Substitutions in a minibinder against a BPSL0067 family protein

Our target is a BPSL0067 family protein from Burkholderiales.

Here is its sequence: MAYIYTKVSDLEGKEKVGTTQCVALVQFYAGAPNHRGWKAGAAVLDNKDIQPGTAIATFVNGHYPSNSTGNHAALFIRHGINGFWVMDQWKDDRPADQNKKPTISSRFISSRGLTQRANGAWPNASNNADAYSVIEMR

And here is the 66-residue minibinder we start from: DDAEAEAELRRLFRRFRRLQRRYGRRKRRLFRAFRRAVRTSPDKEELVKEFSVLLQDMAEDLREAA

The two are predicted to dock like this:
């Protein structure tokens, strides 16, 4: 069962929600449950039928990691040439970082063609289209 | 606006070809897809954004491989 917010494009430029972390967006708008229960559905790059607004995330061995590094959640918008567009947010807690996110906004994530690690993780997972699957429960 | 986007696409294509040579044949199919997109895209500004991310990622990956 996928979690979908069909008005995803209306979110461009809106104030971030909840804790401002990436998971809060998909929970608030798409009704996704707590991330500890998430399971990996279809790989986004392999599924041309994904509805706009579908909640997606990076997974390691089918689970969304509890640790805060290297994982991400977003709302799918559409496929592009070698990747896809998402609507997302994140917490701006690294002041020296140039990757500030003042509002909910769209961005393109590309396939990097990198080899999945033996432990199931993808290098640069949050910025690698290969790492994303549809969020499902169980 | 269209003329500016087309000029930017030409600059991005030159950079893409340089990076592609360092990747060898693996990116050839991607290069062809982008060449087709330039000819047919109704939204060249969106194409510029997609290209820019791809080039940034390719350059980052080469640095990490070094």
């Amino acid at each position: 069962m996928a979690y979908i917010y069909t008005k995803v494009s209306d979110l461009e430029g809106k104030e971030k929600v909840g804790t401002t972390q990436c998971v809060a967006l998909v929970q608030f708008y798409a009704g996704a449950p707590n991330h500890r229960g998430w399971k990996a559905g279809a790989a986004v790059l392999d599924n041309k039928d994904i509805q706009p607004g579908t909640a997606i995330a990076t997974f390691v061995n089918g689970h969304y990691p509890s640790n805060s590094t290297g994982n991400h959640a977003a709302l799918f918008i559409r496929h592009g040439i070698n990747g896809f567009w998402v609507m997302d947010q994140w917490k701006d807690d690294r002041p020296a970082d140039q990757n500030k996110k003042p509002t909910i906004s769209s961005r393109f994530i590309s396939s990097r063609g990198l080899t999945q690690r033996a432990n199931g993780a993808w290098p640069n997972a949050s910025n690698n289209a290969d790492a994303y699957s549809v969020i499902e429960m169980r | 606006d269209d003329a500016e986007a087309e000029a930017e696409l030409r600059r991005l294509f030159r950079r893409f070809r340089r990076l592609q040579r360092r990747y060898g044949r693996r990116k050839r199919r991607l290069f062809r897809a982008f060449r087709r997109a330039v000819r047919t895209s109704p939204d060249k500004e969106e194409l510029v954004k997609e290209f820019s991310v791809l080039l940034q990622d390719m350059a980052e990956d080469l640095r990490e491989a070094a």

All the structures and binding outcomes we discuss are computed predictions, not measurements.

We begin with E50Y, in the binder's third helix. This variant is predicted to perform far worse than the parent, our name for the best design so far. In the parent, Glu50 lies against the target's Gly80, Trp85 and Phe108, and it hydrogen bonds to Trp85 and to the backbone of Ile81. With tyrosine, the binder cannot be placed reliably on the target, so we have no new contacts to read. A plausible inference is that the large, rigid ring cannot reproduce glutamate's fit and reach to that backbone.

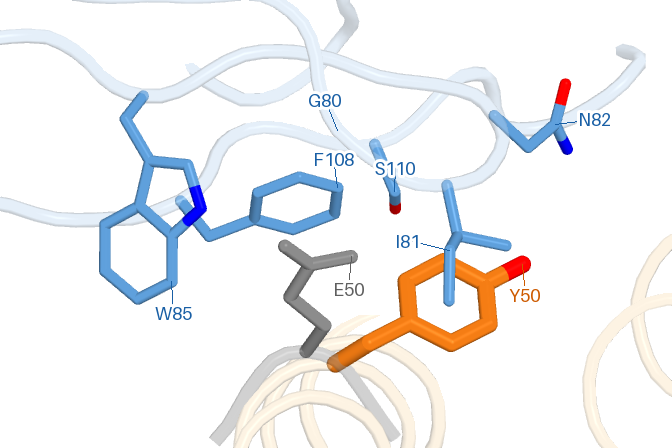
E50Y is shown with the old side chain in gray, the new one in orange, and target residues including Ile81, Trp85 and Phe108 in blue. The close-ups each come from a single predicted structure, whose polar contacts are dashed; the text goes by what most predictions agree on, which may be fewer bonds.

At the same position we try E50Q, and the computed verdict on binding is roughly steady. Gln50 still hydrogen bonds to the backbone of the target's Ile81 and rests on Trp85 and Phe108. Its hydrogen bond to Trp85 and its contact with Gly80 disappear, as does the bond from binder Asp57 to target Ser110. Glutamine has glutamate's length without its charge, which suggests that the charge is dispensable here. With no clear gain, we keep Glu50.

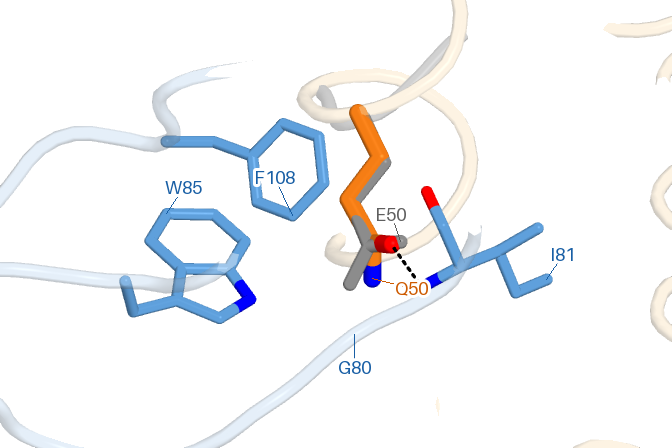
E50Q is shown beside the target's Gly80, Ile81, Trp85 and Phe108.

Next comes E50D, and carrying it the design is expected to bind far more weakly than the parent. No trustworthy bound arrangement emerges. Aspartate keeps the negative charge but is shorter by a methylene group, so it may fail to reach the backbone of the target's Ile81, which both glutamate and glutamine do reach.

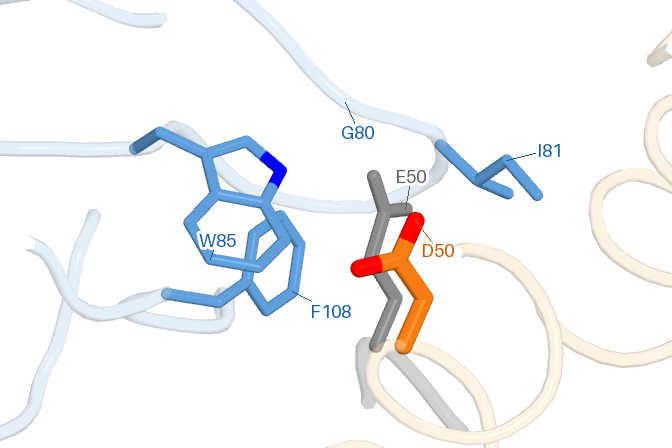
The E50D variant is laid onto the earlier design's pose, near the target's Gly80, Ile81, Trp85 and Phe108.

Now we move back one helical turn, to E46I. With it, the binder is predicted to rank alongside the parent. The binder's Glu46 forms a salt bridge with the target's Arg78, and it both touches and hydrogen bonds to Trp85. Isoleucine keeps only the packing, and farther away binder Glu64 loses its hydrogen bond to target Asn124. Perhaps a nonpolar side chain against the tryptophan ring makes up for the missing polar contacts. The substitution is not carried forward.

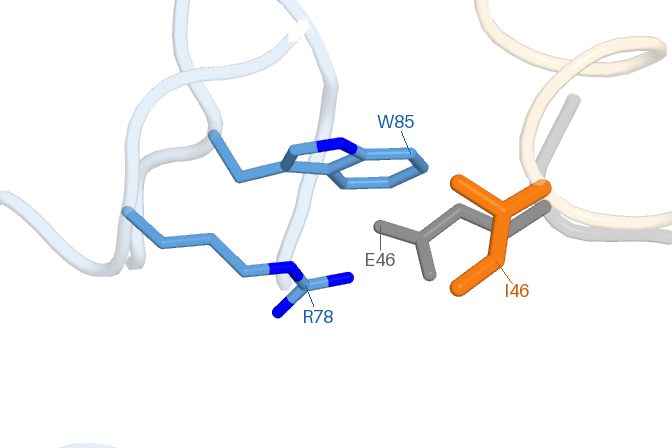
E46I is shown with the target's Arg78 and Trp85.

Our next step is V53S, also in the third helix, and the modelled binder falls far short of the parent. Val53 normally sits against the target's Phe108, a small hydrocarbon group on an aromatic ring. With serine, the prediction settles on no dependable complex. Serine is smaller and polar, so it probably covers that ring poorly.

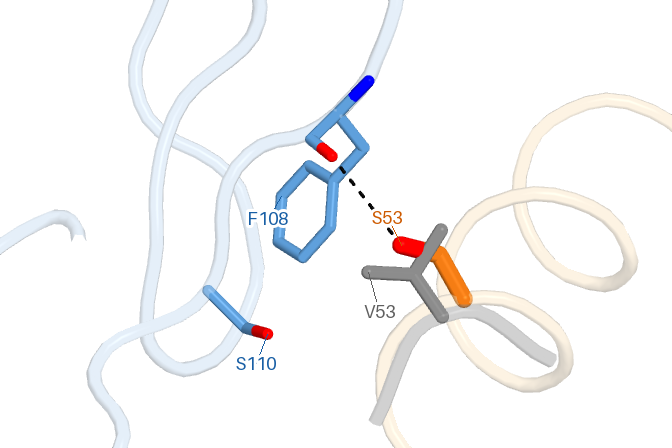
V53S is shown with the target's Phe108 and Ser110.

We cross to the second helix for A37Y, where the verdict is that predicted binding worsens. The binder's Ala37 touches the target's Ile81. Tyrosine does too, and the binder's Leu47 now joins it on that residue. The contacts alone don't explain the decline, but they remind us that added contact need not make a better design. Alanine stays.

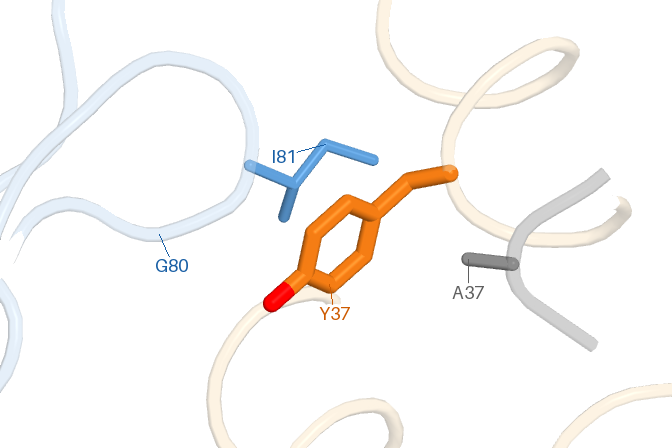
A37Y is shown with the target's Gly80 and Ile81.

Back in the third helix, V53Y gives what is expected to be a far weaker binder than the parent. Where valine nestles against the target's Phe108, the tyrosine variant has no reliable placement at all. You might imagine the aromatic rings stacking, but we have no evidence that they do. Taken with the serine result, this suggests a tight space that suits a compact, nonpolar side chain.

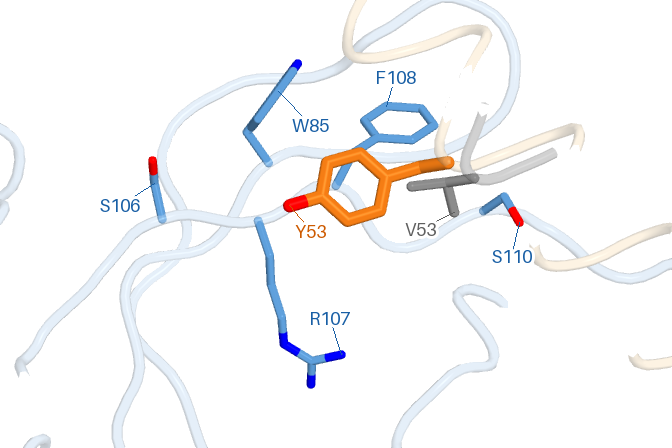
V53Y is shown among target residues including Trp85, Phe108 and Ser110.

One turn farther along is D57W, and with it the binder is computed to rank below the parent. Asp57 hydrogen bonds to the target's Ser110 and lies against Arg112, forming a salt bridge with it. Tryptophan makes contact with the target's Arg112 and Asn127 but offers neither polar link. The binder also loses the salt bridge from its Glu60 to Arg112 and the hydrogen bond from its Glu64 to target Asn124. The bulky ring seems to unsettle a polar network, and we leave it behind.

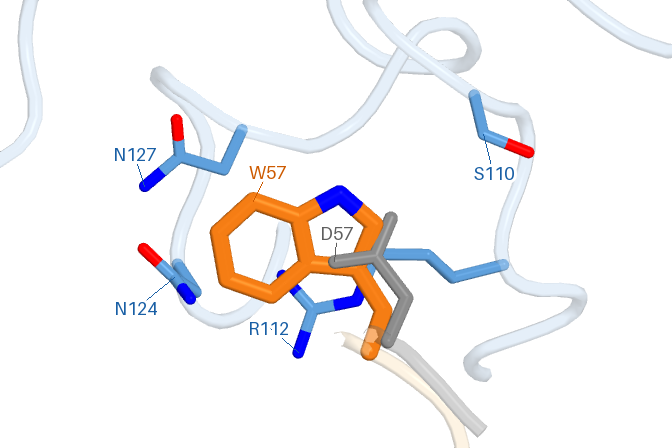
D57W is shown with the target's Ser110, Arg112, Asn124 and Asn127.

Staying at that position, we try D57N, and this binder is predicted to outperform the parent. Asn57 still lies against the target's Arg112, with a hydrogen bond in place of the salt bridge, while the bond to Ser110 is gone. That exchange is not an obvious gain. One possibility is that the binder's Glu60 and Asp61 already supply enough negative charge around this arginine, so a small neutral partner suits it better than another acid or a bulky ring. D57N becomes part of the parent.

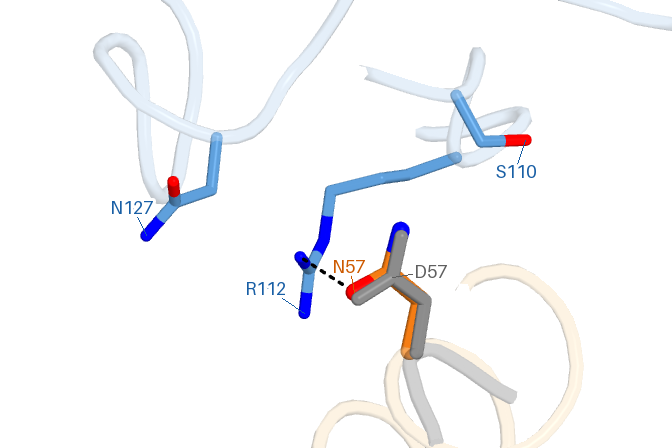
D57N is shown with the target's Ser110, Arg112 and Asn127.

On this new parent we make E46D, and the computed verdict is worse binding. In this background, Glu46 has a salt bridge to the target's Arg78 and leans on Trp85, and Asp46 keeps both interactions, so the contacts give no direct explanation. Since isoleucine is tolerated here in the starting design, we might infer that some nonpolar surface against Trp85 matters, and aspartate has little to offer. We retain Glu46.

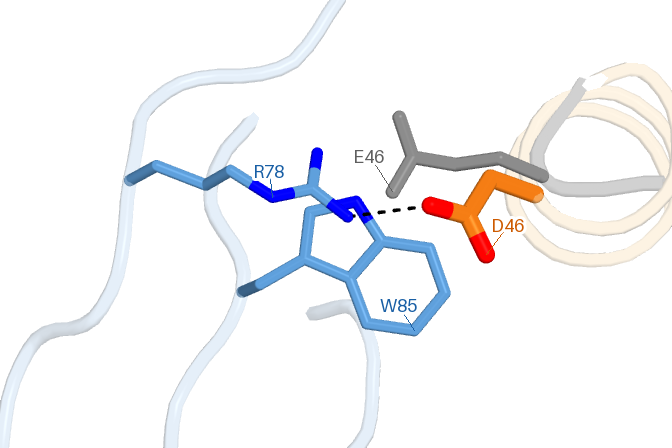
E46D is shown with the target's Arg78 and Trp85.

We then revisit E50D, now with Asn57 in place, and the design is expected to be a far weaker binder than the parent. Glu50 has its familiar hydrogen bonds to the target's Trp85 and Ile81 backbone, whereas the aspartate variant again cannot be positioned with confidence. Seeing this in a different background strengthens the inference that side-chain length matters here.

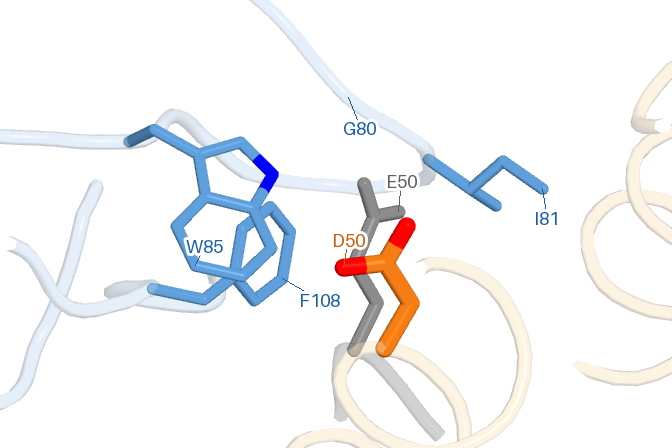
The E50D variant is overlaid on the earlier design's pose, with the target's Gly80, Ile81, Trp85 and Phe108.

Next is L54H, in the third helix, and with it the binder is predicted to rank above the parent. Leu54 only grazes the target's Asn82 and Ser110. Histidine settles against both of them and against Phe108, and it hydrogen bonds to the backbone of Ile81. Nearby, the binder's Asn57 gains a hydrogen bond to target Ser110. The likely advantage is that histidine's flat ring can pack while also bonding through a nitrogen, which leucine cannot do on this partly polar surface. We carry L54H forward together with D57N.

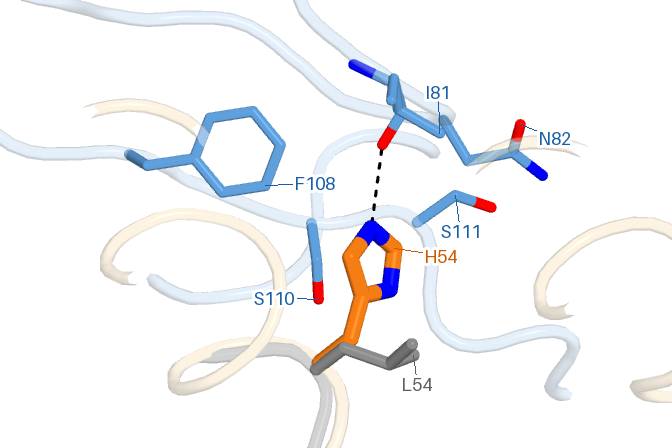
L54H is shown among the target's Ile81, Asn82, Phe108, Ser110 and Ser111.

Toward the end of the same helix we try D61E, and the modelled binder performs far worse than the parent. Asp61 forms a salt bridge with the target's Arg112 and touches Leu114. Glutamate keeps the bridge but leaves Leu114. In addition, the binder's Lys27 loses its hydrogen bond to the Arg112 backbone, its Asn57 loses its bond to Arg112, and its Glu64 lets go of target Asn124. The charge is unchanged, so the extra length is the likely cause, perhaps by shifting how the arginine's loop meets the binder.

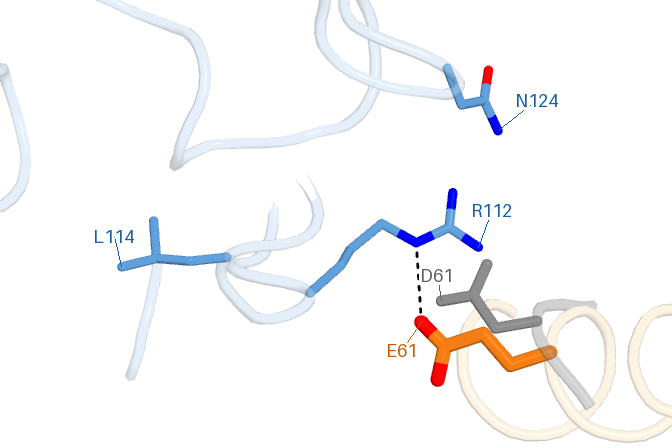
D61E is shown with the target's Arg112, Leu114 and Asn124.

We return to E50Q, this time alongside His54 and Asn57, and predicted binding holds about steady. As before, glutamine keeps the hydrogen bond to the target's Ile81 backbone and the packing against Trp85 and Phe108, while giving up the Gly80 contact and the bond to Trp85. Here the binder's Glu46 picks up a hydrogen bond to Trp85, which may partly compensate. The parent keeps its glutamate.

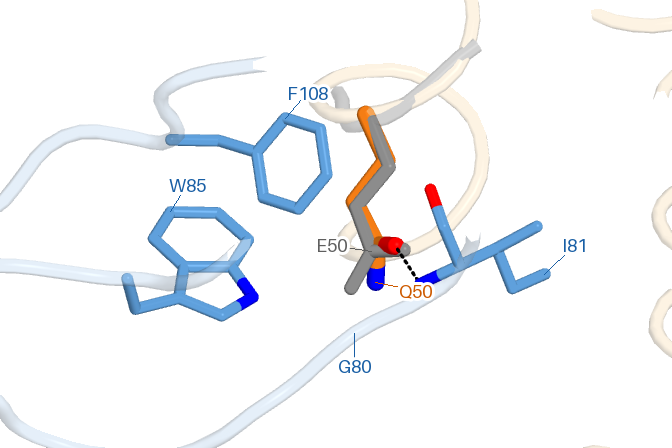
E50Q is shown with the target's Gly80, Ile81, Trp85 and Phe108.

Now consider M58R, in the third helix. Carrying it, the design is expected to bind far more weakly than the parent. Neither methionine nor arginine makes a consistent contact with the target, so the effect appears to be indirect. The binder's Asn57 gains a backbone hydrogen bond with target Arg112, but its Lys27 loses the bond to that residue's backbone, and its His54 comes away from target Phe108. Methionine may help the binder's helices pack together in a way that a charged side chain disturbs. We keep Met58.

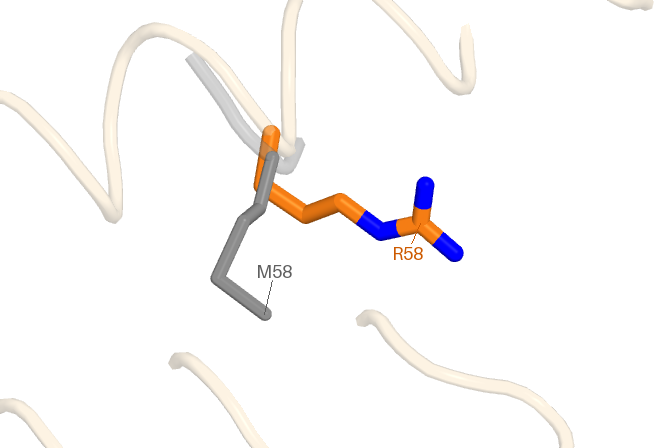
M58R is shown with no target residue close enough to be drawn.

With K49L, earlier in that helix, the binder is computed to rank about level with the parent. Lys49 rests against the target's Trp85, and leucine does the same. This suggests that lysine contributes through the hydrocarbon part of its side chain, with little need for the charged tip. The substitution is not adopted.

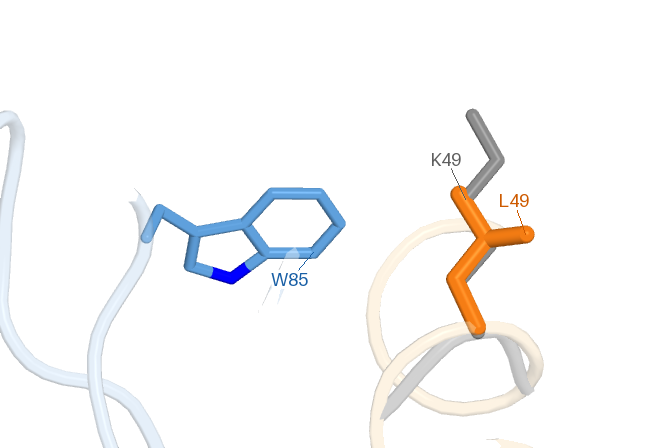
K49L is shown with the target's Trp85.

The best design overall is therefore D57N/L54H. It is predicted to bind far better than the starting design, and its interface is modelled with confidence.

Here is its sequence: DDAEAEAELRRLFRRFRRLQRRYGRRKRRLFRAFRRAVRTSPDKEELVKEFSVHLQNMAEDLREAA

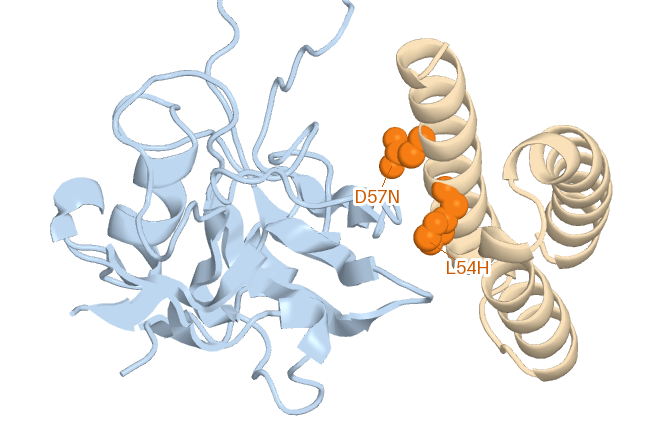
The whole final complex is shown with the target in pale blue, the binder in pale orange, and the side chains changed by D57N/L54H as orange spheres.

So what does this target want from a binder? Around the target's Ile81, Trp85 and Phe108, the predictions favor close packing combined with hydrogen bonds to the Ile81 backbone. On the binder, that means glutamate or glutamine at position 50, compact and nonpolar valine at 53, and histidine at 54. Binder positions 46 and 49 are more forgiving, taking glutamate or isoleucine at the first and lysine or leucine at the second. From the second helix, Leu30 and Phe34 cover the target's Asn82 and Ile81, although no step tests them.

Around the target's Arg112, the predictions favor a precisely spaced polar network. The binder supplies a small neutral amide at 57 and a short acid at 61, accompanied by Lys27 and Glu60, while its Glu64 reaches the target's Asn124. The predictions argue against aspartate at binder positions 46 or 50, tyrosine at 37, 50 or 53, serine at 53, tryptophan at 57 and glutamate at 61. They also disfavor arginine at 58, even without a lasting target contact there. Throughout these models, preserving a charge is no guarantee of preserving binding, because the side chain's length and shape must suit the site as well.